Mutating a nanobody against glutathione transferase FosA

The target is the bacterial fosfomycin resistance protein FosA: MTITNINHITLAVSNIHRAFSFYKDVLGFKPLVKWDQGAYFLIGDFWFCLNVDLAREPQSCYTHYAFSVSSEDFEMMADKIQNSGAHIFKENTSPGESLYFLDPDGHKLEIHVGNSEARIAAKKANLGNWKNVEWFV

The starting binder is a nanobody of 119 residues: QVQLQESGGGLVQPGGSLRLSCAASGFTLGYFAMSWVRQAPGEGREWVSTIRGFGGSTYYADSVKGRFTIARDNVKNTLYLLMDSLKSDDTAVYYCARYFLYRKRFRYWGQGTQVTVSS

The predicted pose of the binder on its target:
Amino acid sequence: MTITNINHITLAVSNIHRAFSFYKDVLGFKPLVKWDQGAYFLIGDFWFCLNVDLAREPQSCYTHYAFSVSSEDFEMMADKIQNSGAHIFKENTSPGESLYFLDPDGHKLEIHVGNSEARIAAKKANLGNWKNVEWFV
Amino acid sequence: QVQLQESGGGLVQPGGSLRLSCAASGFTLGYFAMSWVRQAPGEGREWVSTIRGFGGSTYYADSVKGRFTIARDNVKNTLYLLMDSLKSDDTAVYYCARYFLYRKRFRYWGQGTQVTVSS
Repeated sequence: MTITNINHITLAVSNIHRAFSFYKDVLGFKPLVKWDQGAYFLIGDFWFCLNVDLAREPQSCYTHYAFSVSSEDFEMMADKIQNSGAHIFKENTSPGESLYFLDPDGHKLEIHVGNSEARIAAKKANLGNWKNVEWFV
Repeated sequence: QVQLQESGGGLVQPGGSLRLSCAASGFTLGYFAMSWVRQAPGEGREWVSTIRGFGGSTYYADSVKGRFTIARDNVKNTLYLLMDSLKSDDTAVYYCARYFLYRKRFRYWGQGTQVTVSS
């Protein structure tokens, strides 16, 4: 008996038209449906959702969502995101290229080149500031 | 492959007008910051104007404000510089270039088009 995958993610937004335009036109997510209180997209096969929730407030914590991009497309996508006016909230100091940015509602997002195998290999070669590491791989 | 190709330069009298064009291929011009940069004989390159992506703002060097207009046509994937009230000081090779906001530098350049303002 096992959880097999993340089925979907839903982000709360205050303005559905603004959010829809950002995820469709800037990030290039494939729209499935939009209505007055929400929208569904696909990122490849992954189901991504927006829902209107006016109680939403930006958070200061590190919680964010990272989307994959190929190394070939990274610089063009990063530049596109910056040209859209998205706020960049941190510099990348981790292995692999990343851009850390806010969506129009202040959700912390990332585009990243790499995967867990590449990260594990880089950290086994140099732990950096990690302490008391326990490997399970 | 990214390519930028300028055209529309020529000889014009002081007070005259020209429209420069820059055809872009290999990328969608409307998503990115695009600039005109000029180089007069014996001088370094001088930034002239920038238009931001996504219907973004336009910016001009003080030396050309009120006389030059930057624009783009996303259907033709073409950048323009409309130059009015030309002066002899505007004589230069004009380059279109993509300004890479992510890297904070110009990356792709056209070959340039000569503008000469002379009586």

The site on FosA centres on a helix presenting Phe74, Glu75, Met76, Ala78, Asp79, Lys80, Gln82, Asn83 and Ser84. Nearby lie the target's helical Asp25 and Val26, loop residue Glu97, and strand residues Ser98 and Leu99. Numbering is sequential along each chain and follows no antibody scheme.

All structures here are computed, so every effect on binding is a prediction, not a measurement. Each mutant is built from and compared with the parent sequence, the best binder so far.

Problem 1. Binder Tyr31 (CDR1) rests against target Lys80. In CDR3, Leu101 touches target Gln82 and Asn83 and hydrogen-bonds through its backbone to Asp79, while Arg107 pairs with target Glu75. Do Y31D, L101Y and R107H make a better binder?

Solution. No, a far worse one is predicted. No reliable bound pose emerges, so the loss cannot be traced to any one contact.

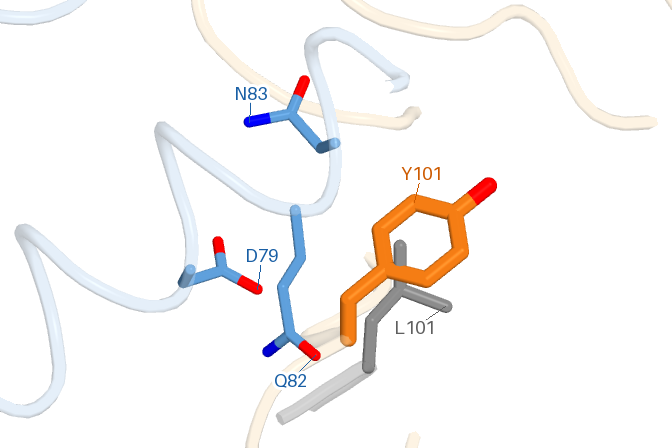
L101Y is shown with the old side chain gray, the new one orange, and target Asp79, Gln82 and Asn83 blue. Here and below, any dashes link polar atoms that lie close in one sampled model; some don't hold up in repeat predictions, and the text doesn't count them.

Problem 2. Binder Phe32 (CDR1) covers target Met76, Asp79 and Lys80, and the binder's Phe100 and Leu101 (CDR3) also meet Asp79. Do F32H, F100N and L101D leave binding unchanged?

Solution. No, predicted binding falls sharply, again without a dependable pose. Placing aspartate near target Asp79 may cause repulsion, but the three effects cannot be separated.

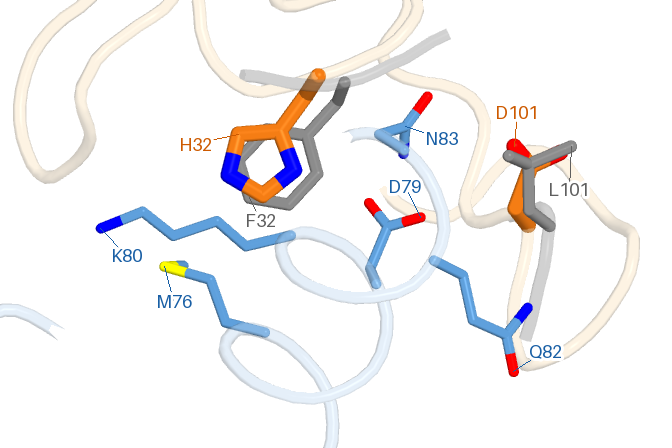
F32H and L101D are shown with target Met76, Asp79, Lys80, Gln82 and Asn83.

Problem 3. Binder Phe100 lies against target Asp79. Is F100N alone a gain or a loss?

Solution. Seemingly a gain in the model, and F100N enters the parent sequence. Asn100 still touches target Asp79 and adds a hydrogen bond to Glu75. Binder Arg98 loses its packing with target Met76 and its salt bridge to Asp79, and binder Tyr102 loses its backbone bond to Asp79. Even so, a small polar group probably suits this acidic patch better than a hydrophobic ring.

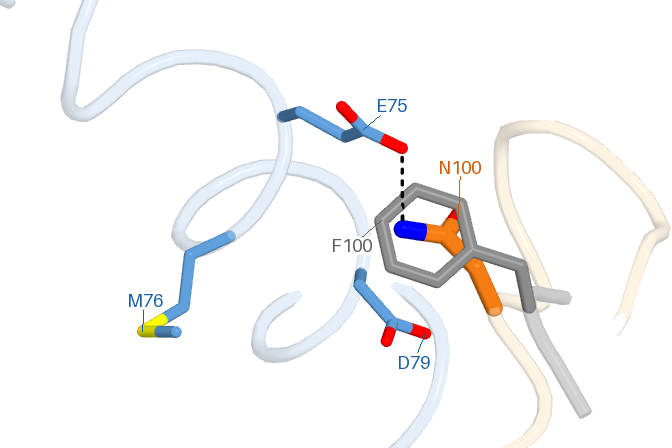
F100N is shown with target Glu75, Met76 and Asp79.

Problem 4. Binder Tyr31 touches target Lys80, binder Asn100 bonds to target Glu75, and binder Arg105 (CDR3) grazes that glutamate. Do Y31L, N100F and R105E strengthen the hold?

Solution. No, predicted binding weakens. Leu31 only brushes target Lys80 and Asn83, and binder Glu105 has no lasting contact. Phe100 packs against the helix without the hydrogen bond, while binder Arg98 regains its contacts. Undoing F100N plausibly accounts for some of the loss.

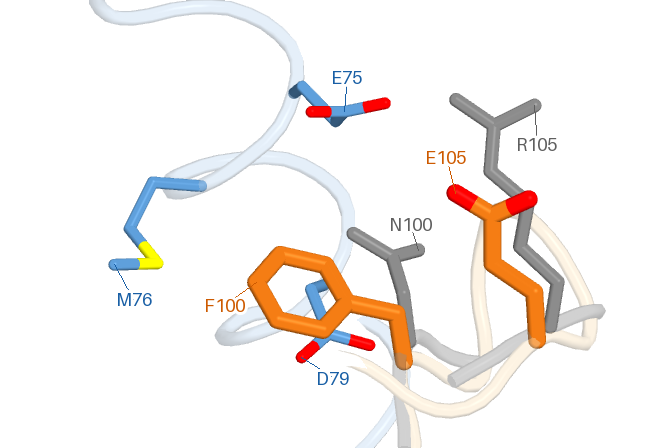
N100F and R105E are shown with target Glu75, Met76 and Asp79.

Problem 5. Binder Phe54 (CDR2) nestles among target Val26, Lys80, Asn83 and Ser84. In CDR3, Arg103 forms salt bridges with target Glu75 and Glu97, and Arg107 with Glu75. Do F54N, R103N and R107Y make a better binder?

Solution. No, the modelled binder is far worse. Asn54 bonds backbone to backbone with target Asn83 and touches Ser84 and Gly85. Asn103 hydrogen-bonds to target Glu75, and Tyr107 meets target Met76. These contacts apparently cannot replace the lost ring packing and salt bridges, and binder Phe32 and Asn100 lose contacts too.

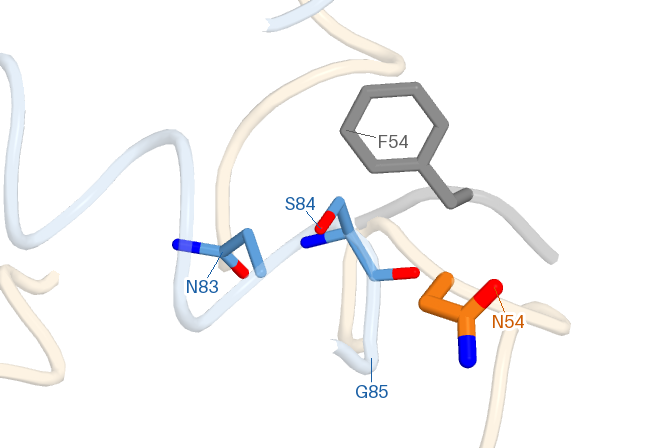
F54N is shown with target Asn83, Ser84 and Gly85, with the old binder laid onto the new pose.

Problem 6. Binder Thr28 (CDR1) has no stable contact with the target. Does T28D leave binding unchanged?

Solution. Yes, predicted binding is about the same. Asp28 also finds no partner, which probably explains why its charge matters little.

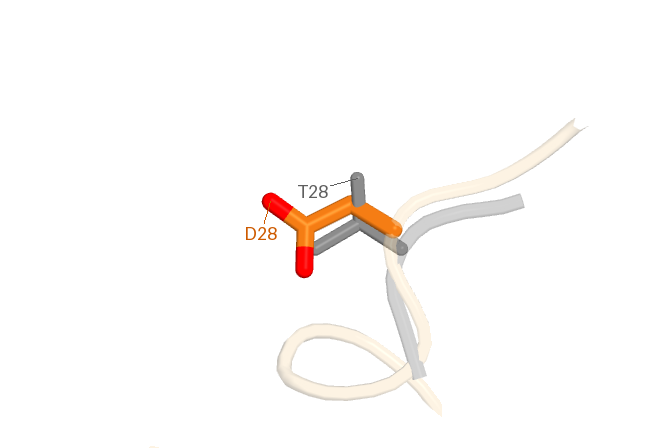
T28D is shown, with no target residue near enough to draw.

Problem 7. Binder Arg98 (CDR3) now only grazes target Met76. Is R98I a gain or a loss?

Solution. A predicted gain, and R98I joins the parent sequence. Ile98 packs against target Met76, as binder Phe27 and Tyr108 now do, although binder Gly53 loses its backbone bond to target Asn83. Replacing an underused charge seems to let a hydrophobic cluster close around the methionine.

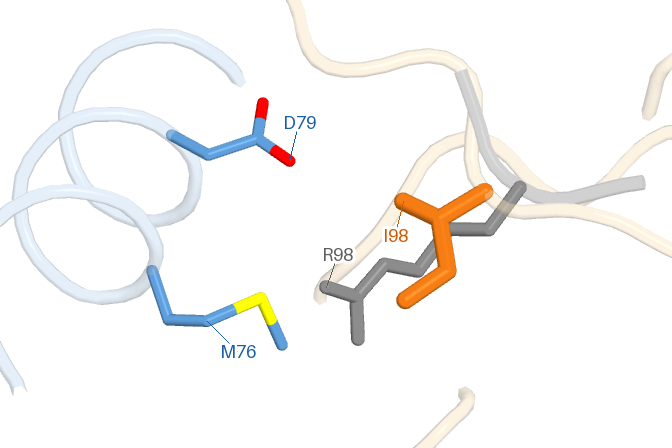
R98I is shown with target Met76 and Asp79.

Problem 8. Binder Tyr99 (CDR3) makes only glancing contact with target Asp79. Does Y99F strengthen the hold?

Solution. No, computed binding stays roughly where it is. Phe99 is equally peripheral, suggesting that the hydroxyl contributes little.

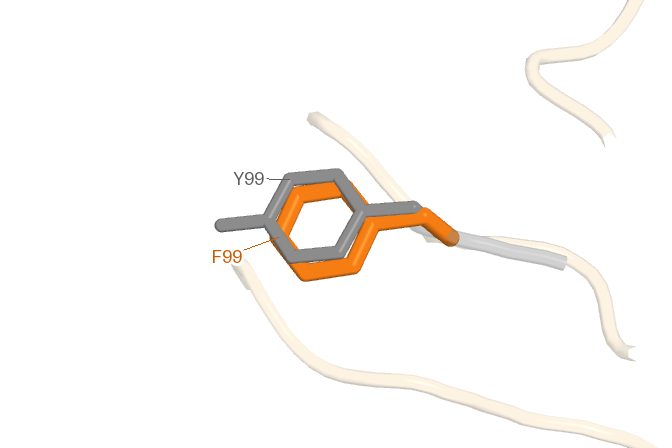
Y99F is shown, with no target residue near enough to draw.

Problem 9. Binder Asn100 now hydrogen-bonds to target Glu75 and Asp79. Does N100S make a better binder?

Solution. No, the prediction is about the same, so asparagine stays. Ser100 bonds only to target Asp79, while binder Tyr102 recovers its backbone bond to that residue. Either small polar side chain appears adequate.

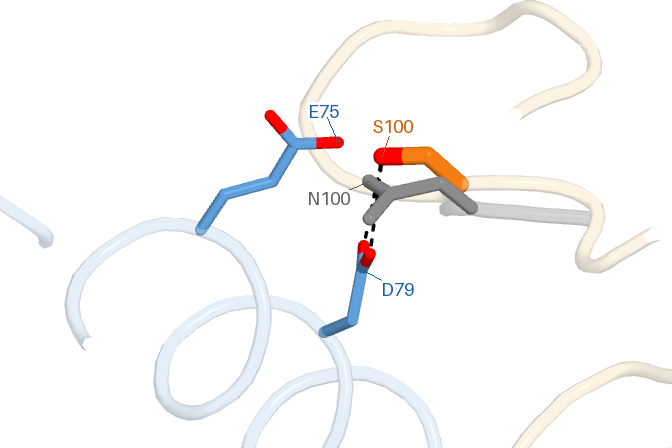
N100S is shown with target Glu75 and Asp79.

Problem 10. Binder Ser57 (CDR2) makes no lasting target contact. Does S57I leave binding unchanged?

Solution. Yes, essentially unchanged in the model. Ile57 also stays off the target, so its added hydrophobic surface presumably goes unused.

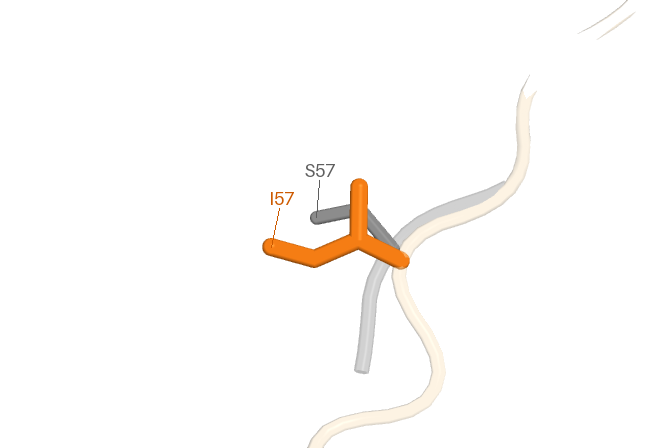
S57I is shown, with no target residue near enough to draw.

Problem 11. Binder Ala33 (CDR1) bonds through its backbone to target Asn83. Binder Ile98 touches target Met76, and binder Asn100 bonds to target Glu75 and Asp79. Are A33S, I98R and N100F together a gain or a loss?

Solution. A large predicted loss. Ser33 adds a hydrogen bond to target Asn83, and Arg98 pairs with target Asp79. However, Phe100 cannot make asparagine's bonds, and binder Phe27 and Tyr108 leave target Met76. Reversing both earlier gains is the likely cause, though A33S is untested alone.

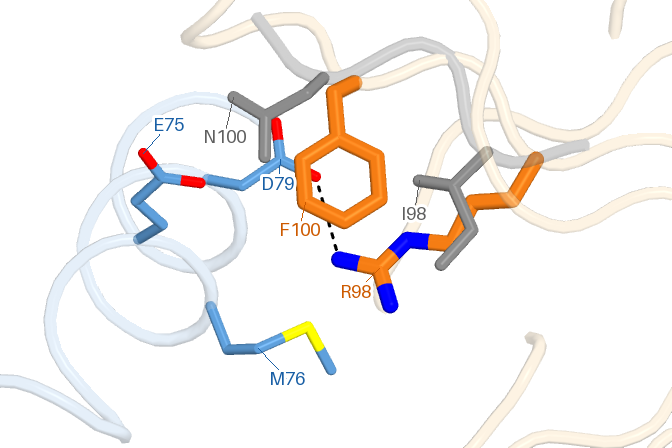
N100F and I98R are shown with target Glu75, Met76 and Asp79.

Problem 12. The ring of binder Tyr31 lies against target Lys80. Does Y31K strengthen the hold?

Solution. No, binding is expected to weaken. Lys31 still touches target Lys80 and bonds to the backbone of target Asp25, but it brings like charges together. Repulsion may add to the cost of losing the ring, which the earlier Y31D and Y31L mutants also lack.

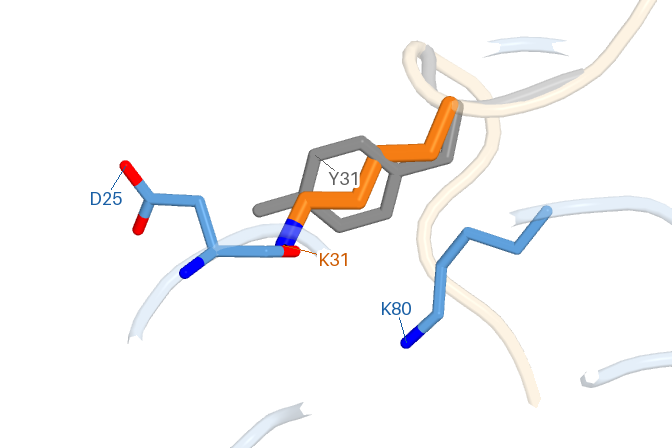
Y31K is shown with target Asp25 and Lys80.

Problem 13. In CDR3, Tyr102 sits against target Phe74, Ala78 and Leu99 and bonds to Glu97. Binder Arg107 pairs with target Glu75, and binder Tyr108 touches target Met76. Do Y102M, R107N and Y108N make a better binder?

Solution. No, a much worse one is predicted. Met102 settles against target Glu75, Ala78 and Gln82, and neither new asparagine holds a contact. Binder Ile98 also loses target Met76, and binder Asn100 loses its bond to target Asp79. The damage seems spread across CDR3, with no single mutation isolated.

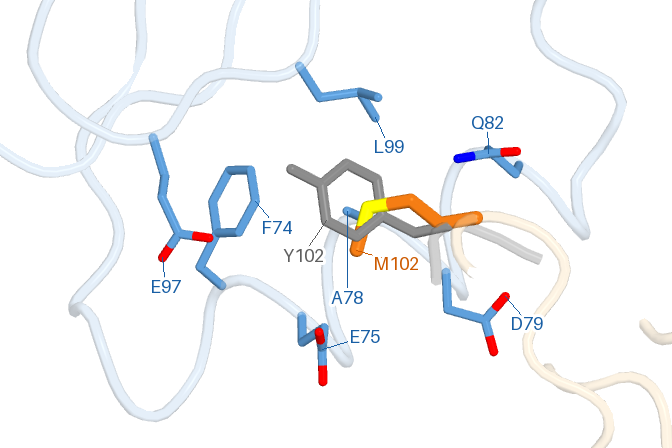
Y102M is shown with target Phe74, Glu75, Ala78, Asp79, Gln82, Glu97 and Leu99.

Problem 14. Binder Ala33 holds target Asn83 by a backbone hydrogen bond. Does A33L leave binding unchanged?

Solution. Yes, predicted binding hardly moves. Leu33 keeps the bond, though binder Phe54 loses contact with target Lys80. A backbone interaction probably leaves some freedom in the side chain.

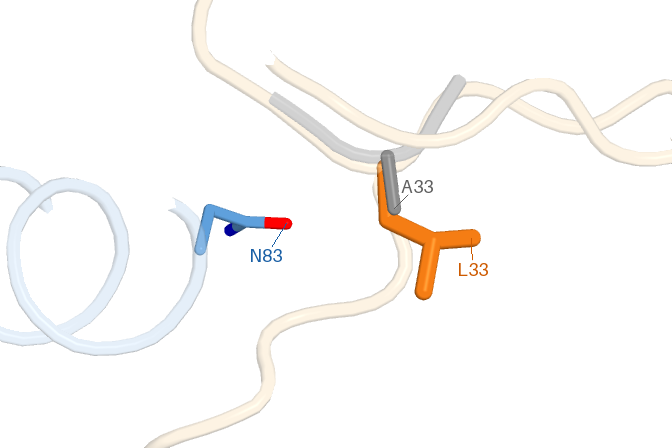
A33L is shown with target Asn83.

Problem 15. Binder Phe32 spans target Met76, Asp79 and Lys80. Is F32V a gain or a loss?

Solution. Seemingly a loss in the model. Val32 reaches only target Asp79, and binder Asn100 loses its bond to that residue. Despite some new contacts elsewhere, valine appears too short to cover this face of the helix.

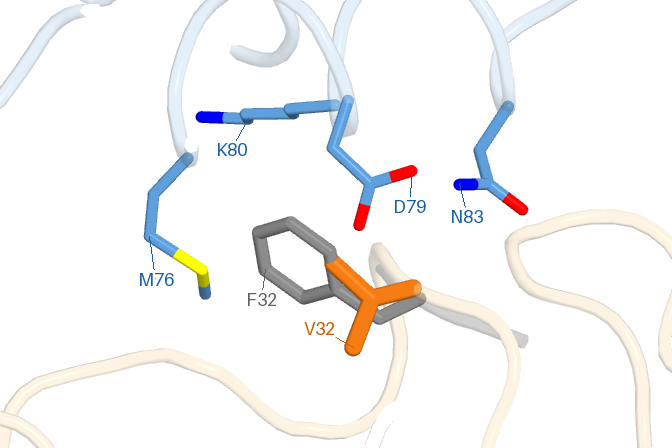
F32V is shown with target Met76, Asp79, Lys80 and Asn83.

Problem 16. Binder Arg52 (CDR2) just brushes target Asn83. Does R52F strengthen the hold?

Solution. No, modelled binding stays about level. Phe52 touches just as lightly, so this position probably contributes little.

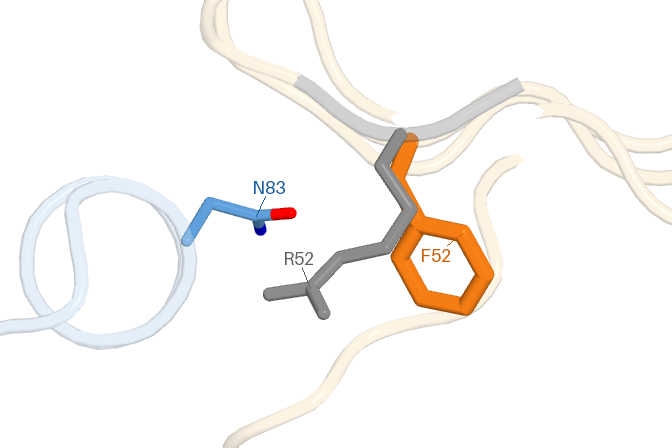
R52F is shown with target Asn83.

Problem 17. Binder Gly30 (CDR1) has no stable contact, binder Phe32 covers target Met76, Asp79 and Lys80, and binder Arg52 grazes target Asn83. Do G30K, F32Y and R52D make a better binder?

Solution. Yes, by prediction, and all three enter the parent sequence. Tyr32 keeps the ring's contacts and adds a hydrogen bond to the backbone of target Met76, while binder Tyr108 gains one to target Glu75. Binder Lys30 and Asp52 make no lasting contact. F32Y offers a plausible explanation, but no mutant separates it from the charge changes.

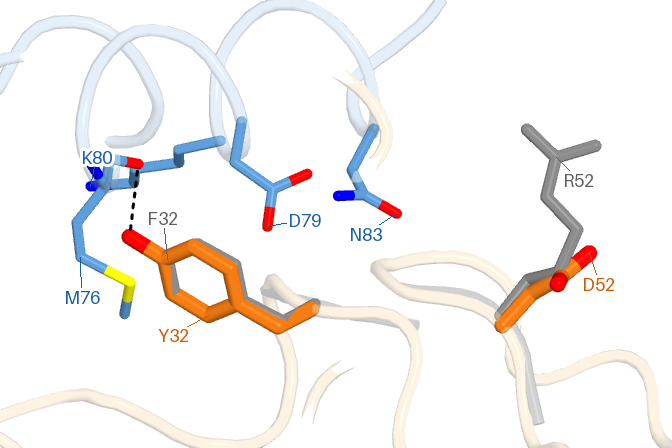
F32Y and R52D are shown with target Met76, Asp79, Lys80 and Asn83.

Problem 18. Binder Leu101 touches target Gln82 and Asn83 and bonds through its backbone to Asp79. Does L101K leave binding unchanged?

Solution. Yes, predicted binding is much the same, and leucine stays. Lys101 keeps the backbone bond, and both it and the backbone of binder Tyr31 gain bonds to target Asn83. Packing against target Gln82 and binder Asn100's bond to Asp79 are lost, so the changes may cancel.

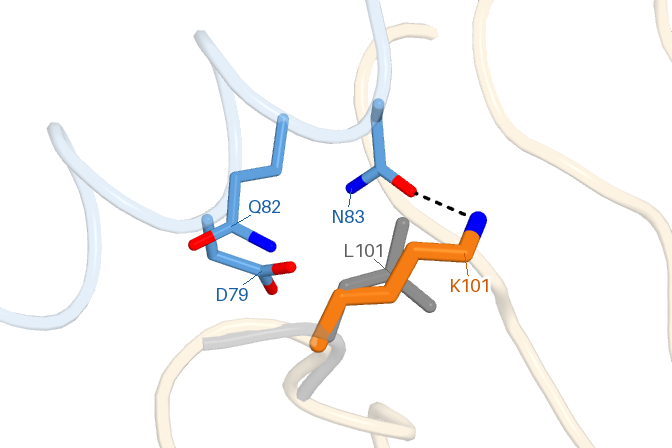
L101K is shown with target Asp79, Gln82 and Asn83.

The best design is the mutant of Problem 17, carrying G30K, F32Y, R52D, R98I and F100N. It is predicted to bind far better than the starting nanobody, with a confidently modelled interface.

Its sequence is: QVQLQESGGGLVQPGGSLRLSCAASGFTLKYYAMSWVRQAPGEGREWVSTIDGFGGSTYYADSVKGRFTIARDNVKNTLYLLMDSLKSDDTAVYYCAIYNLYRKRFRYWGQGTQVTVSS

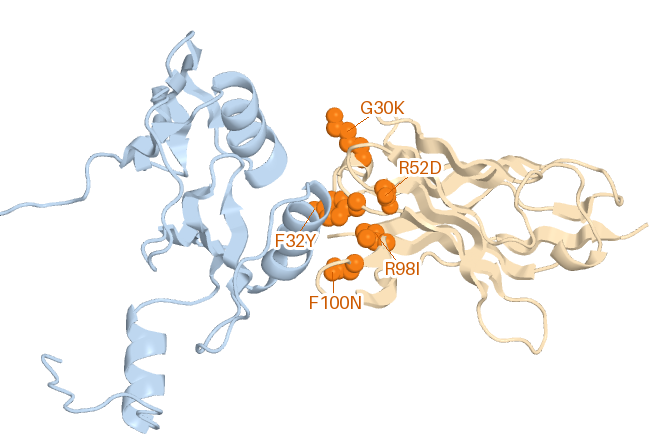
The final complex is shown with the target pale blue, the binder pale orange, and side chains that differ from the start as orange spheres.

The predictions favor a binder that surrounds target Met76 with hydrophobic groups, here the binder's Val2, Phe27, Tyr32, Ile98 and Tyr108. Beside target Glu75 and Asp79, they favor a small polar residue at binder position 100, either asparagine or serine. They also favor aromatic rings at binder positions 31 and 32, against target Lys80.

The modelled interface further rests on the backbone at binder position 101, the rings of binder Phe54 and Tyr102, and the salt bridges of binder Arg103 and Arg107, although those four side chains are tested only in combined mutants. Binder positions 28, 33, 52, 57 and 99 tolerate the single mutations tried. The predictions argue against lysine at 31, valine at 32, phenylalanine at 100, and arginine in place of isoleucine at 98.